Designing a nanobody against a glyoxalase-like protein

How does a binder grip a surface where charged and nonpolar groups lie side by side? Burying a charge costs it the water around it, so a binder must offer polar partners while fitting closely against the nonpolar parts. This site, made of helix, strand and loop, belongs to a glyoxalase-like domain-containing protein from Bacillaceae, and the sequence may cover just one domain. All structures and outcomes here are computed, and none has been checked by experiment.

Target: MLAIDHIIIAAKDPAQAAHKFGQKHNLTTIEGGKHSNWGTYNYLSYFSNDCYIEWLGIFDENLARKSDNPLVQQLVSALSNNIEGMIQFALRTNNMDEYVKHFDKISLDFTGPVPGYRQKPDGSDLHWRMLFPERKLPFLIEWGNGKNVPQDESLINEKQLKSITYEKAGKEYFNKAFQLDSAGVSILLENGKIKFSADQELDFIFE

Starting nanobody: EVQLVESGGGVVQPGGSLRLSCVASRIDLSRSYTAWYRQTPGNQRDWLATISDGGTTYYADSVKGRFTVSRDNAKNTVYLQMNSLRPEDTALYYCRDSTRNYWGQGTLVTVSS

Folding the sequences together gives this model.
């Protein structure tokens, strides 16, 4: 079953954006790390239902502009047009090759799996894979150890991500890509829901 | 720049065999998912087979048992072995690296009855 893994907020200054958001909403935020191969870095805020917010920015513009990673390309496009805010979200799976096979079978254009890596502050390694279907869809993420959740429970906020709002015009394609069958205005995932709305902007709700 | 070059296409009789090659430059296929597709005029590309970075293989039902995908890491080459060819296998065959979403230019296979 798919789960919401995280949302991505494009930020020119992720540290400042995360700090301001955390102060406003009484959320703990932390530095995540650098993605040296992509020229990006992040700050994070973890919810209690195994998902988080990522504020993503660029520390090496030349490297980011040359990247083949579709999320990095999306970030570069947003920031170069002075757009900050939610640009993307990720769905967690433990069986990414099932989706690769599915995307091939239905001739859905996609990029990936793209390997990811960074070092955690405690010196341990964090590995993942990313799979990007085309057409304004969220990407799939698969962690090497199941989930990205901090060991220090004091870093996990009691609040929960409840829903992500996604454009209703893309509902059919979303359901086809992720092998979902929903007749209603929302789909329940493992840890939250996707709401389909006439609004074309991505949004999220937590409490 | 990344390039994928297919070769090994040609004319073959029904029931015959053909081996296609996809040679990559500036990308390491041993760290990529590589797929074979085919296309007939006026139609979309049809997926045939995929080999993962770890060597796991997947096949479309239409070619399962007749086609085999494999990789030679030393040559940075992915192969499609096609056996028991039929006239409906006539198409332009493409190699694709899905990890970075690159396509080759295609190689033509004609199965003439």
């Amino acid at each position: 079953m798919l789960a919401i893994d995280h949302i991505i907020i494009a930020a020119k200054d992720p540290a400042q954006a995360a700090h301001k958001f955390g102060q406003k909403h009484n959320l703990t935020t932390i530095e995540g790390g650098k993605h040296s191969n992509w020229g990006t870095y992040n700050y994070l805020s973890y919810f209690s239902n195994d998902c988080y917010i990522e504020w993503l920015g660029i520390f090496d513009e030349n490297l980011a502009r040359k990247s083949d990673n579709p999320l990095v390309q999306q970030l570069v496009s947003a920031l170069s047009n002075n757009i900050e805010g939610m640009i993307q979200f990720a769905l967690r799976t433990n069986n990414m090759d099932e989706y690769v096979k599915h995307f091939d079978k239905i001739s859905l254009d996609f990029t990936g799996p793209v390997p990811g890596y960074r070092q955690k502050p405690d010196g341990s390694d964090l590995h993942w894979r990313m799979l990007f279907p085309e057409r304004k869809l969220p990407f799939l993420i698969e962690w090497g150890n199941g989930k990205n959740v901090p060991q220090d429970e004091s870093l996990i906020n009691e609040k929960q991500l409840k829903s992500i709002t996604y454009e209703k015009a893309g509902k059919e394609y979303f359901n086809k890509a992720f092998q979902l069958d929903s007749a209603g205005v929302s789909i329940l995932l493992e840890n939250g829901k996707i709401k389909f709305s006439a609004d074309q902007e991505l949004d999220f709700i937590f409490e | 720049e990344v390039q994928l070059v297919e070769s090994g296409g040609g004319v073959v009789q029904p029931g015959g065999s053909l081996r296609l090659s996809c040679v990559a430059s500036r990308i390491d296929l041993s760290r990529s998912y590589t797929a074979w597709y085919r296309q007939t005029p006026g139609n979309q590309r049809d997926w045939l087979a995929t080999i993962s970075d770890g060597g796991t293989t997947y096949y479309a039902d239409s070619v399962k048992g007749r086609f085999t995908v494999s990789r030679d890491n030393a040559k940075n080459t992915v192969y499609l072995q096609m056996n028991s060819l039929r006239p409906e296998d006539t198409a332009l065959y493409y190699c694709r690296d899905s990890t970075r979403n690159y396509w080759g230019q295609g190689t033509l296979v004609t199965v003439s009855s």

Residues are numbered sequentially along each chain, without an antibody numbering scheme. In the starting model, the binder's Y33, Y37, W47, T50 and Y58 face a target helix bearing D97, V100, D104 and K105. The binder's CDR3 loop runs along target residues D109 to P113 and also reaches target D68. Every substitution is in the binder, and each mutant is made from and compared with the working design, the best so far.

Mutant 1. Is Y58W, in CDR2, an improvement or a regression? Prediction: a large regression. Y58 hydrogen-bonds to target D97 and rests against it, whereas the mutant has no reliable docked arrangement. Tryptophan is bulkier and places its hydrogen-bond donor differently, which may not suit the way this design sits on the helix. Y58 stays.

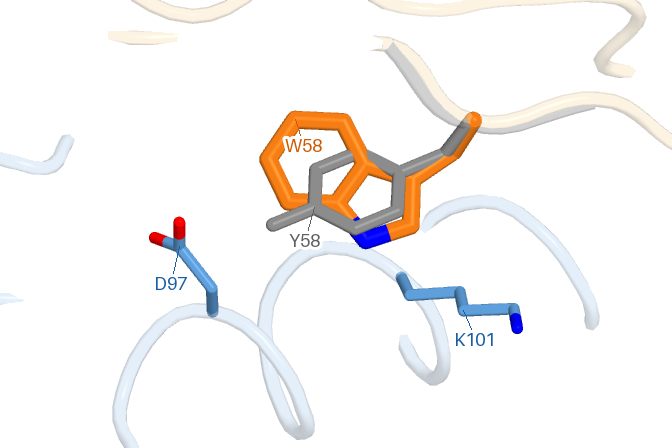
Y58W overlaid on the working design's pose near target D97 and K101, with the old side chain gray, the new one orange and target residues blue. Throughout, dashed lines are the polar contacts of just the one model drawn; some don't hold up in repeat predictions, and the text doesn't count them.

Mutant 2. Does R31T, in CDR1, reduce affinity? Prediction: no, affinity seems steady. Neither side chain makes a lasting contact with the target. Elsewhere, the salt bridges from binder R96 to target D109 and from binder R100 to target D68 disappear, and the contacts do not explain why this costs so little. The substitution is not kept.

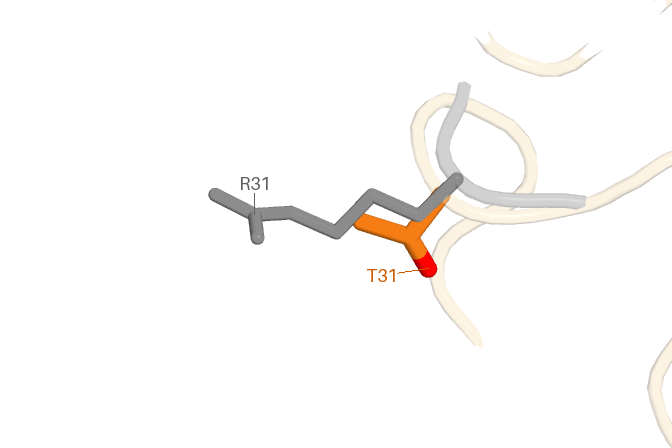
R31T, with no target residue near enough to be drawn.

Mutant 3. How does affinity change with Y58K? Prediction: it falls sharply. Tyrosine's contacts with target D97 give way to an uncertain placement of the whole binder. Lysine could in principle pair with an aspartate, but it lacks a flat packing surface and may be repelled by nearby target K101. The working design is unchanged.

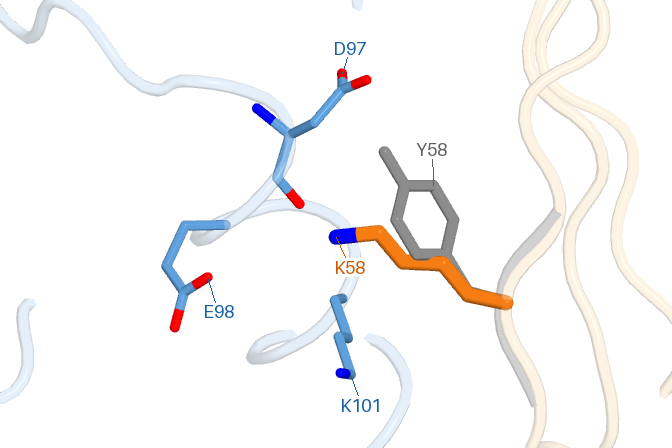
Y58K overlaid on the working design's pose, near target D97, E98 and K101.

Mutant 4. What does Y58I do to the bound state? Prediction: it is strongly destabilised. No convincing complex emerges. Isoleucine is shorter than tyrosine and cannot hydrogen-bond to target D97 through its side chain, so nonpolar bulk alone seems insufficient here. Y58 is retained.

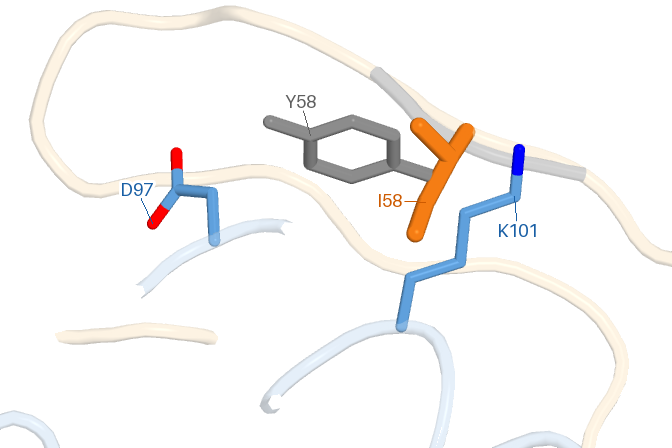
Y58I overlaid on the working design's pose, near target D97 and K101.

Mutant 5. Is S98L, in CDR3, a step forward or back? Prediction: a long step back. S98 lies against target F110 and hydrogen-bonds to the backbone of target G112, partly through its own backbone. With leucine, the binder finds no dependable position. Leucine might seem a good neighbour for F110, but it probably leaves nearby polar groups without a partner. S98 stays.

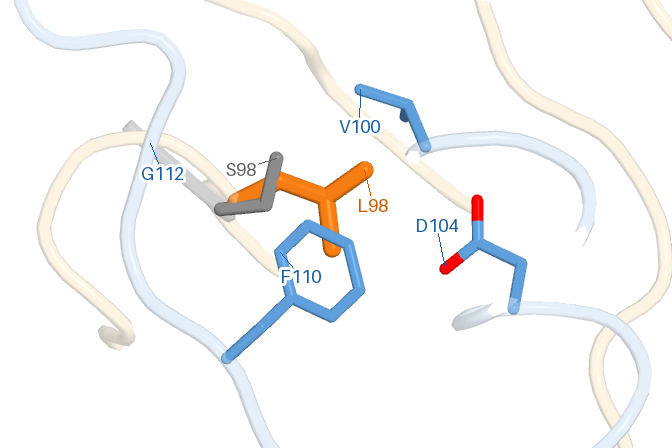
S98L overlaid on the working design's pose, near target V100, D104, F110 and G112.

Mutant 6. Does S98D weaken binding? Prediction: yes, affinity seems to drop steeply. Serine's fit against target F110 and G112 is replaced by no well-defined complex. Aspartate brings a negative charge close to target D104, making repulsion a plausible cause. The substitution is dropped.

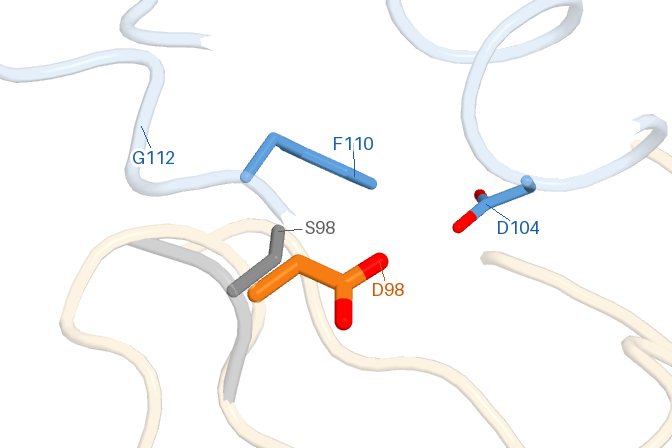
S98D overlaid on the working design's pose, near target D104, F110 and G112.

Mutant 7. What happens to affinity with N101H, in CDR3? Prediction: it falls a long way. Binder N101 hydrogen-bonds to target D109 and touches target T111, while the histidine mutant cannot be docked with confidence. A rigid ring may fit this stretch of loop less well than a small amide. N101 stays.

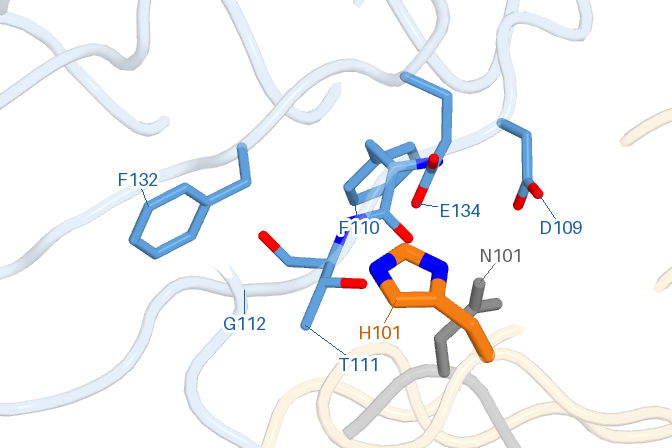
N101H overlaid on the working design's pose, with target residues including D109, F110 and T111.

Mutant 8. How does T99V, in CDR3, affect the bound state? Prediction: it is greatly destabilised. T99 pairs backbone to backbone with target G112 and hydrogen-bonds to the backbone of target P113. Valine has nearly the same shape but no hydroxyl, and it yields no trustworthy complex. This points to the hydroxyl as the important feature, and T99 is retained.

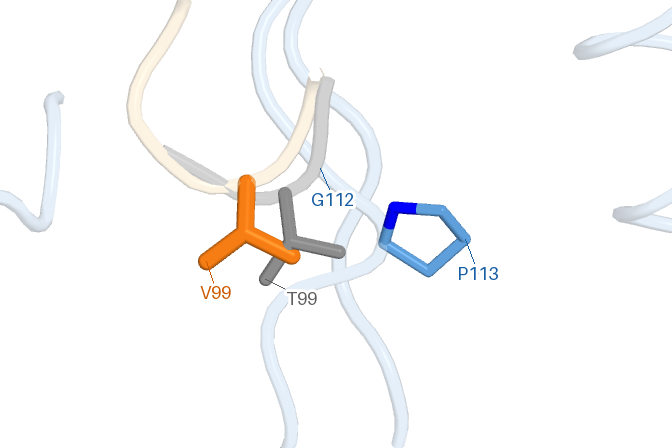
T99V beside target G112 and P113.

Mutant 9. Is S98K an improvement or a regression? Prediction: a large improvement. Lysine keeps serine's packing on target F110 and the backbone pairing with G112, gives up the additional hydrogen bond to G112, and forms a salt bridge with target D104. Binder Y37 and W47 lose their hydrogen bonds to D104, and binder R100 loses its salt bridge to target D68. A charged partner for D104 apparently outweighs these losses. The S98K mutant becomes the working design.

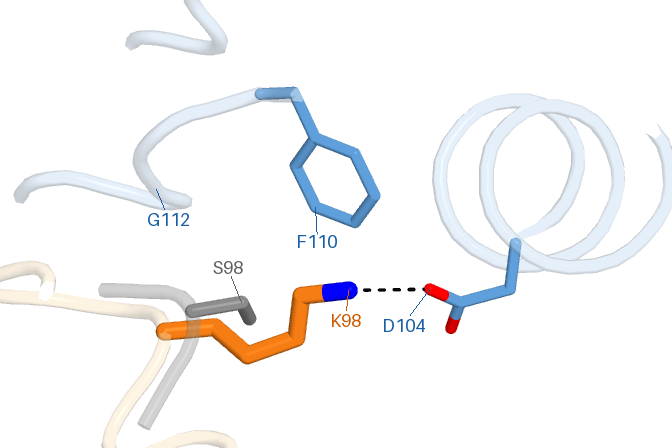
S98K with target D104, F110 and G112.

Mutant 10. Does K98I reduce affinity? Prediction: yes, apparently by a great deal. The binder no longer settles into a clear position. Isoleucine cannot make lysine's salt bridge with target D104, and its branching close to the backbone may also disturb the pairing with target G112. K98 stays.

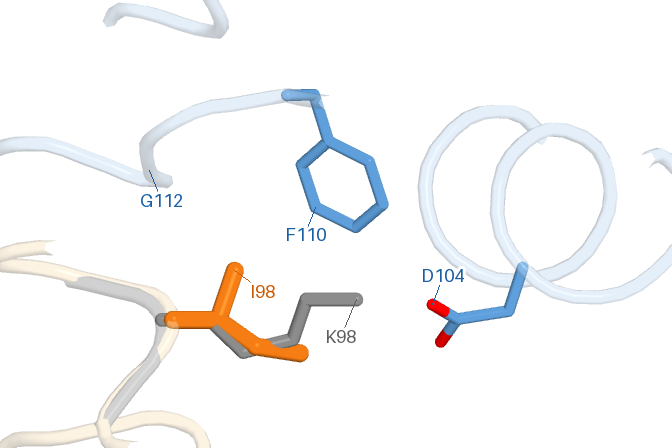
K98I overlaid on the working design's pose, near target D104, F110 and G112.

Mutant 11. How does affinity respond to Y33F, in CDR1? Prediction: it falls. Phenylalanine still packs against target V100 and P113, but tyrosine's hydrogen bonds to target D97 and R129 are gone, as is its packing on D97. Binder N101 picks up a contact with target T111, evidently too little to compensate. The hydroxyl seems to earn its place, and Y33 stays.

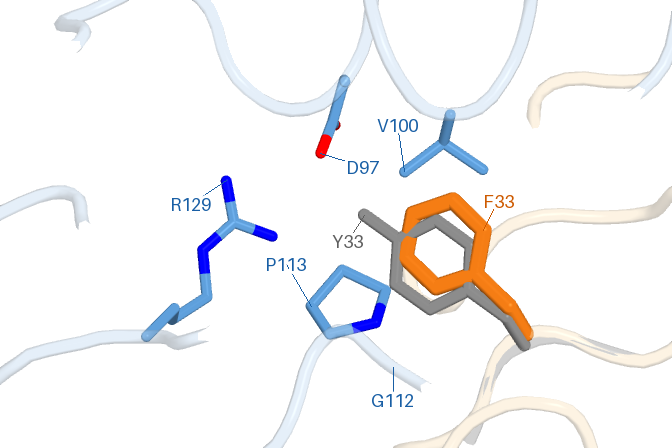
Y33F among target D97, V100, P113 and R129.

Mutant 12. What is the impact of K98N on the bound state? Prediction: it is severely destabilised. Lysine's contacts with target D104, F110 and G112 give way to a doubtful docking. Asparagine is polar but short and neutral, so it probably cannot stand in for a charge that reaches D104. K98 is retained.

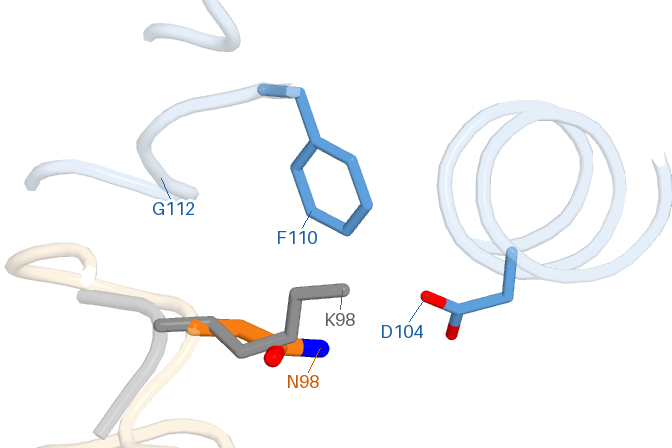
K98N near target D104, F110 and G112.

Mutant 13. Is T99K a gain or a loss for binding? Prediction: a heavy loss. In the working design, T99 hydrogen-bonds to the backbone of target P113, and with lysine no credible complex forms. Taken with the valine result, this suggests a need for a short side chain that holds a hydroxyl close to the target backbone. T99 stays.

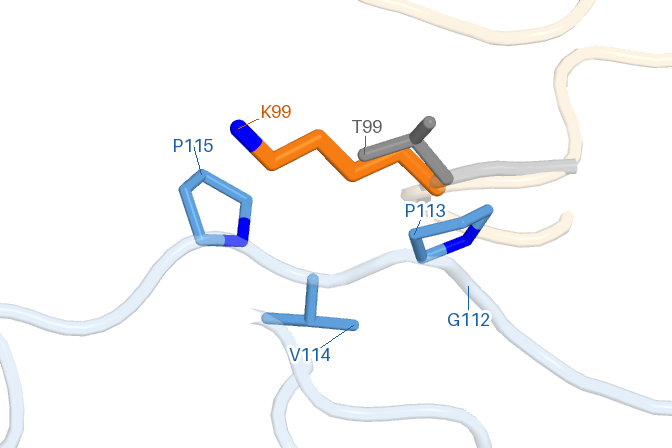
T99K overlaid on the working design's pose, near target G112, P113, V114 and P115.

Mutant 14. Does T50S, in CDR2, lower affinity? Prediction: yes, it seems far lower. T50 hydrogen-bonds to target D104, and although serine also has a hydroxyl, the mutant's placement is uncertain. The contacts do not explain so large an effect, though threonine's methyl group may help hold the hydroxyl in position. The substitution is not kept.

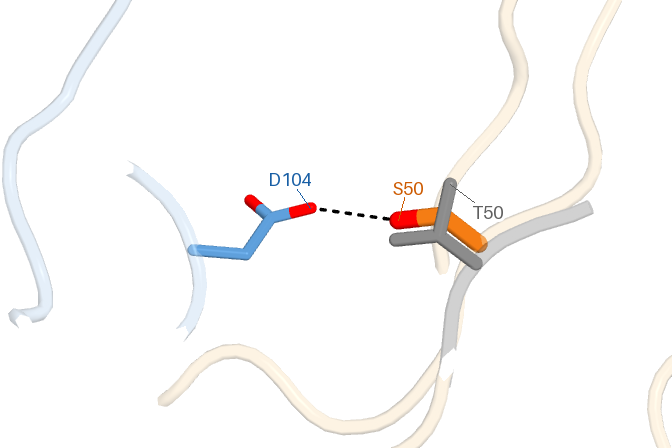
T50S beside target D104.

Mutant 15. What change in affinity follows R96Y, in CDR3? Prediction: a steep fall. Arginine forms a salt bridge with target D109 and a hydrogen bond to the backbone of target F110. Tyrosine makes neither and only grazes F110. This acidic part of the loop appears to suit a long, positive hydrogen-bond donor, and R96 stays.

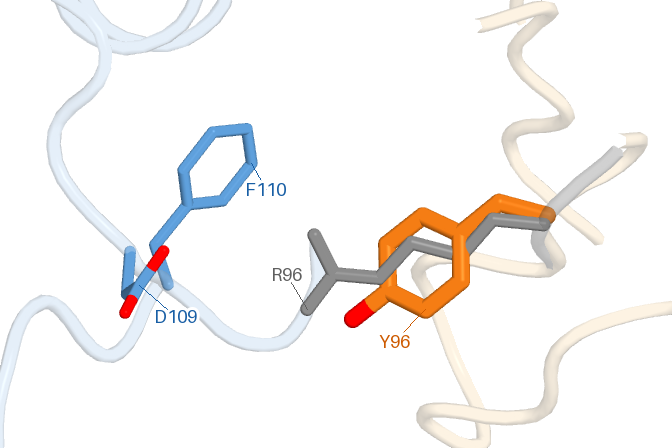
R96Y beside target D109 and F110.

Mutant 16. How does Y58W affect the bound state of the working design that carries K98? Prediction: it is stabilised. In this design, Y58 has left target D97 to pack on target V100, K101 and D104, with a hydrogen bond to D104. Tryptophan keeps that bond and the packing on V100 and K101, though not on D104, and binder R100 regains its salt bridge with target D68. The same substitution fares badly in mutant 1, where residue 98 is serine. K98 presumably shifts the fit on the helix so that the broader ring is useful. Y58W joins the working design.

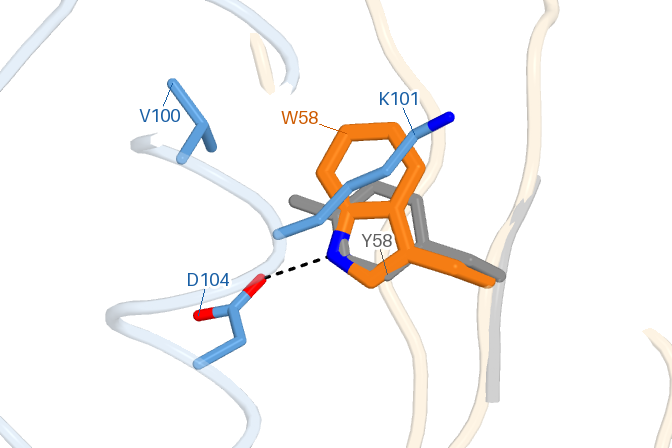
Y58W with target V100, K101 and D104.

Mutant 17. Is K98Q an improvement or a regression? Prediction: a large regression. The mutant has no reliable bound arrangement. Glutamine reaches further than asparagine and can donate hydrogen bonds, but it cannot form lysine's salt bridge with target D104, which again suggests that charge matters. K98 stays.

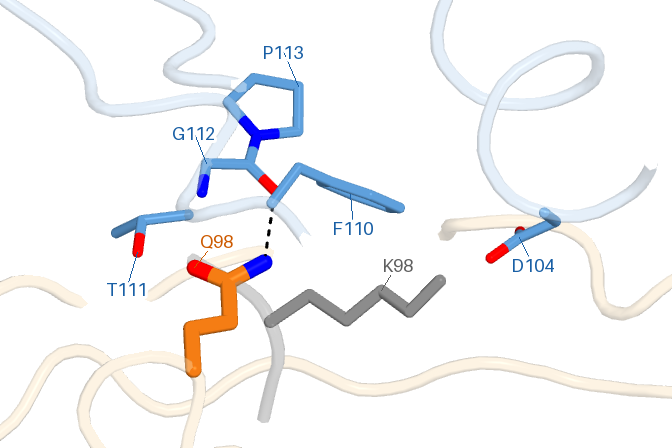
K98Q near target D104, F110, G112 and P113.

Mutant 18. Does K98L reduce affinity? Prediction: yes, it seems to drop sharply. As in mutant 5, leucine here leaves the docking unresolved. It might mimic the way lysine's carbon chain lies against target F110, but it offers nothing to target D104. K98 is retained.

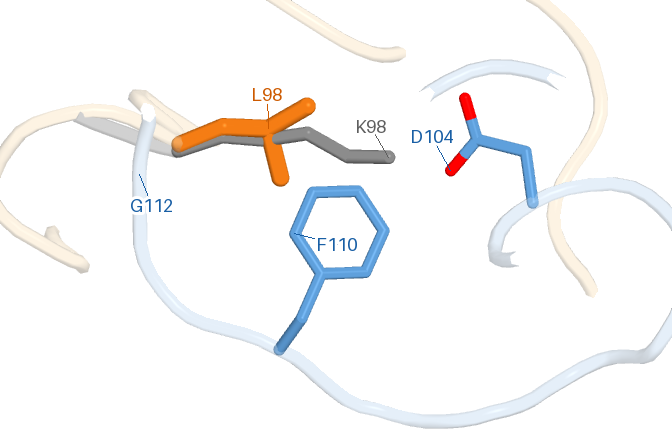
K98L overlaid on the working design's pose, near target D104, F110 and G112.

The best design overall is mutant 16, carrying S98K and Y58W. Its interface is modelled with confidence, and it is predicted to bind far better than the starting nanobody.

Final nanobody: EVQLVESGGGVVQPGGSLRLSCVASRIDLSRSYTAWYRQTPGNQRDWLATISDGGTTWYADSVKGRFTVSRDNAKNTVYLQMNSLRPEDTALYYCRDKTRNYWGQGTLVTVSS

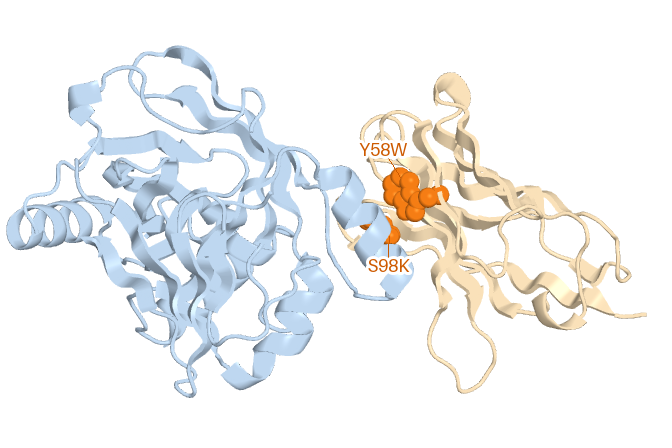
The final complex, with the target pale blue, the binder pale orange and the side chains changed by Y58W and S98K as orange spheres.

What does this target want from a binder? The predictions favor surrounding target D104 with partners: a salt bridge from binder K98, hydrogen bonds from T50 and W58, and packing from W47. Lysine at 98 seems to link the target's helix and loop, since it also lies against F110 and pairs with the G112 backbone. Tryptophan at 58 covers target V100 and K101, but is favored only with K98 in place.

Around that core, the predictions favor tyrosine at binder position 33, with its ring on target V100 and P113 and its hydroxyl serving D97 and R129. They favor arginine at 96 for target D109 and threonine at 99 for the P113 backbone. Binder R100 pairs with target D68, although that bridge comes and goes and appears less essential.

The predictions argue against acidic, nonpolar or amide side chains at binder position 98, and against removing the hydroxyl at 33 or 99. Lysine at 99, serine at 50 and tyrosine at 96 also fare poorly, as do histidine at 101 and lysine or isoleucine at 58 in the starting design. Even a conservative substitution can be costly here, and its value can depend on the rest of the binder.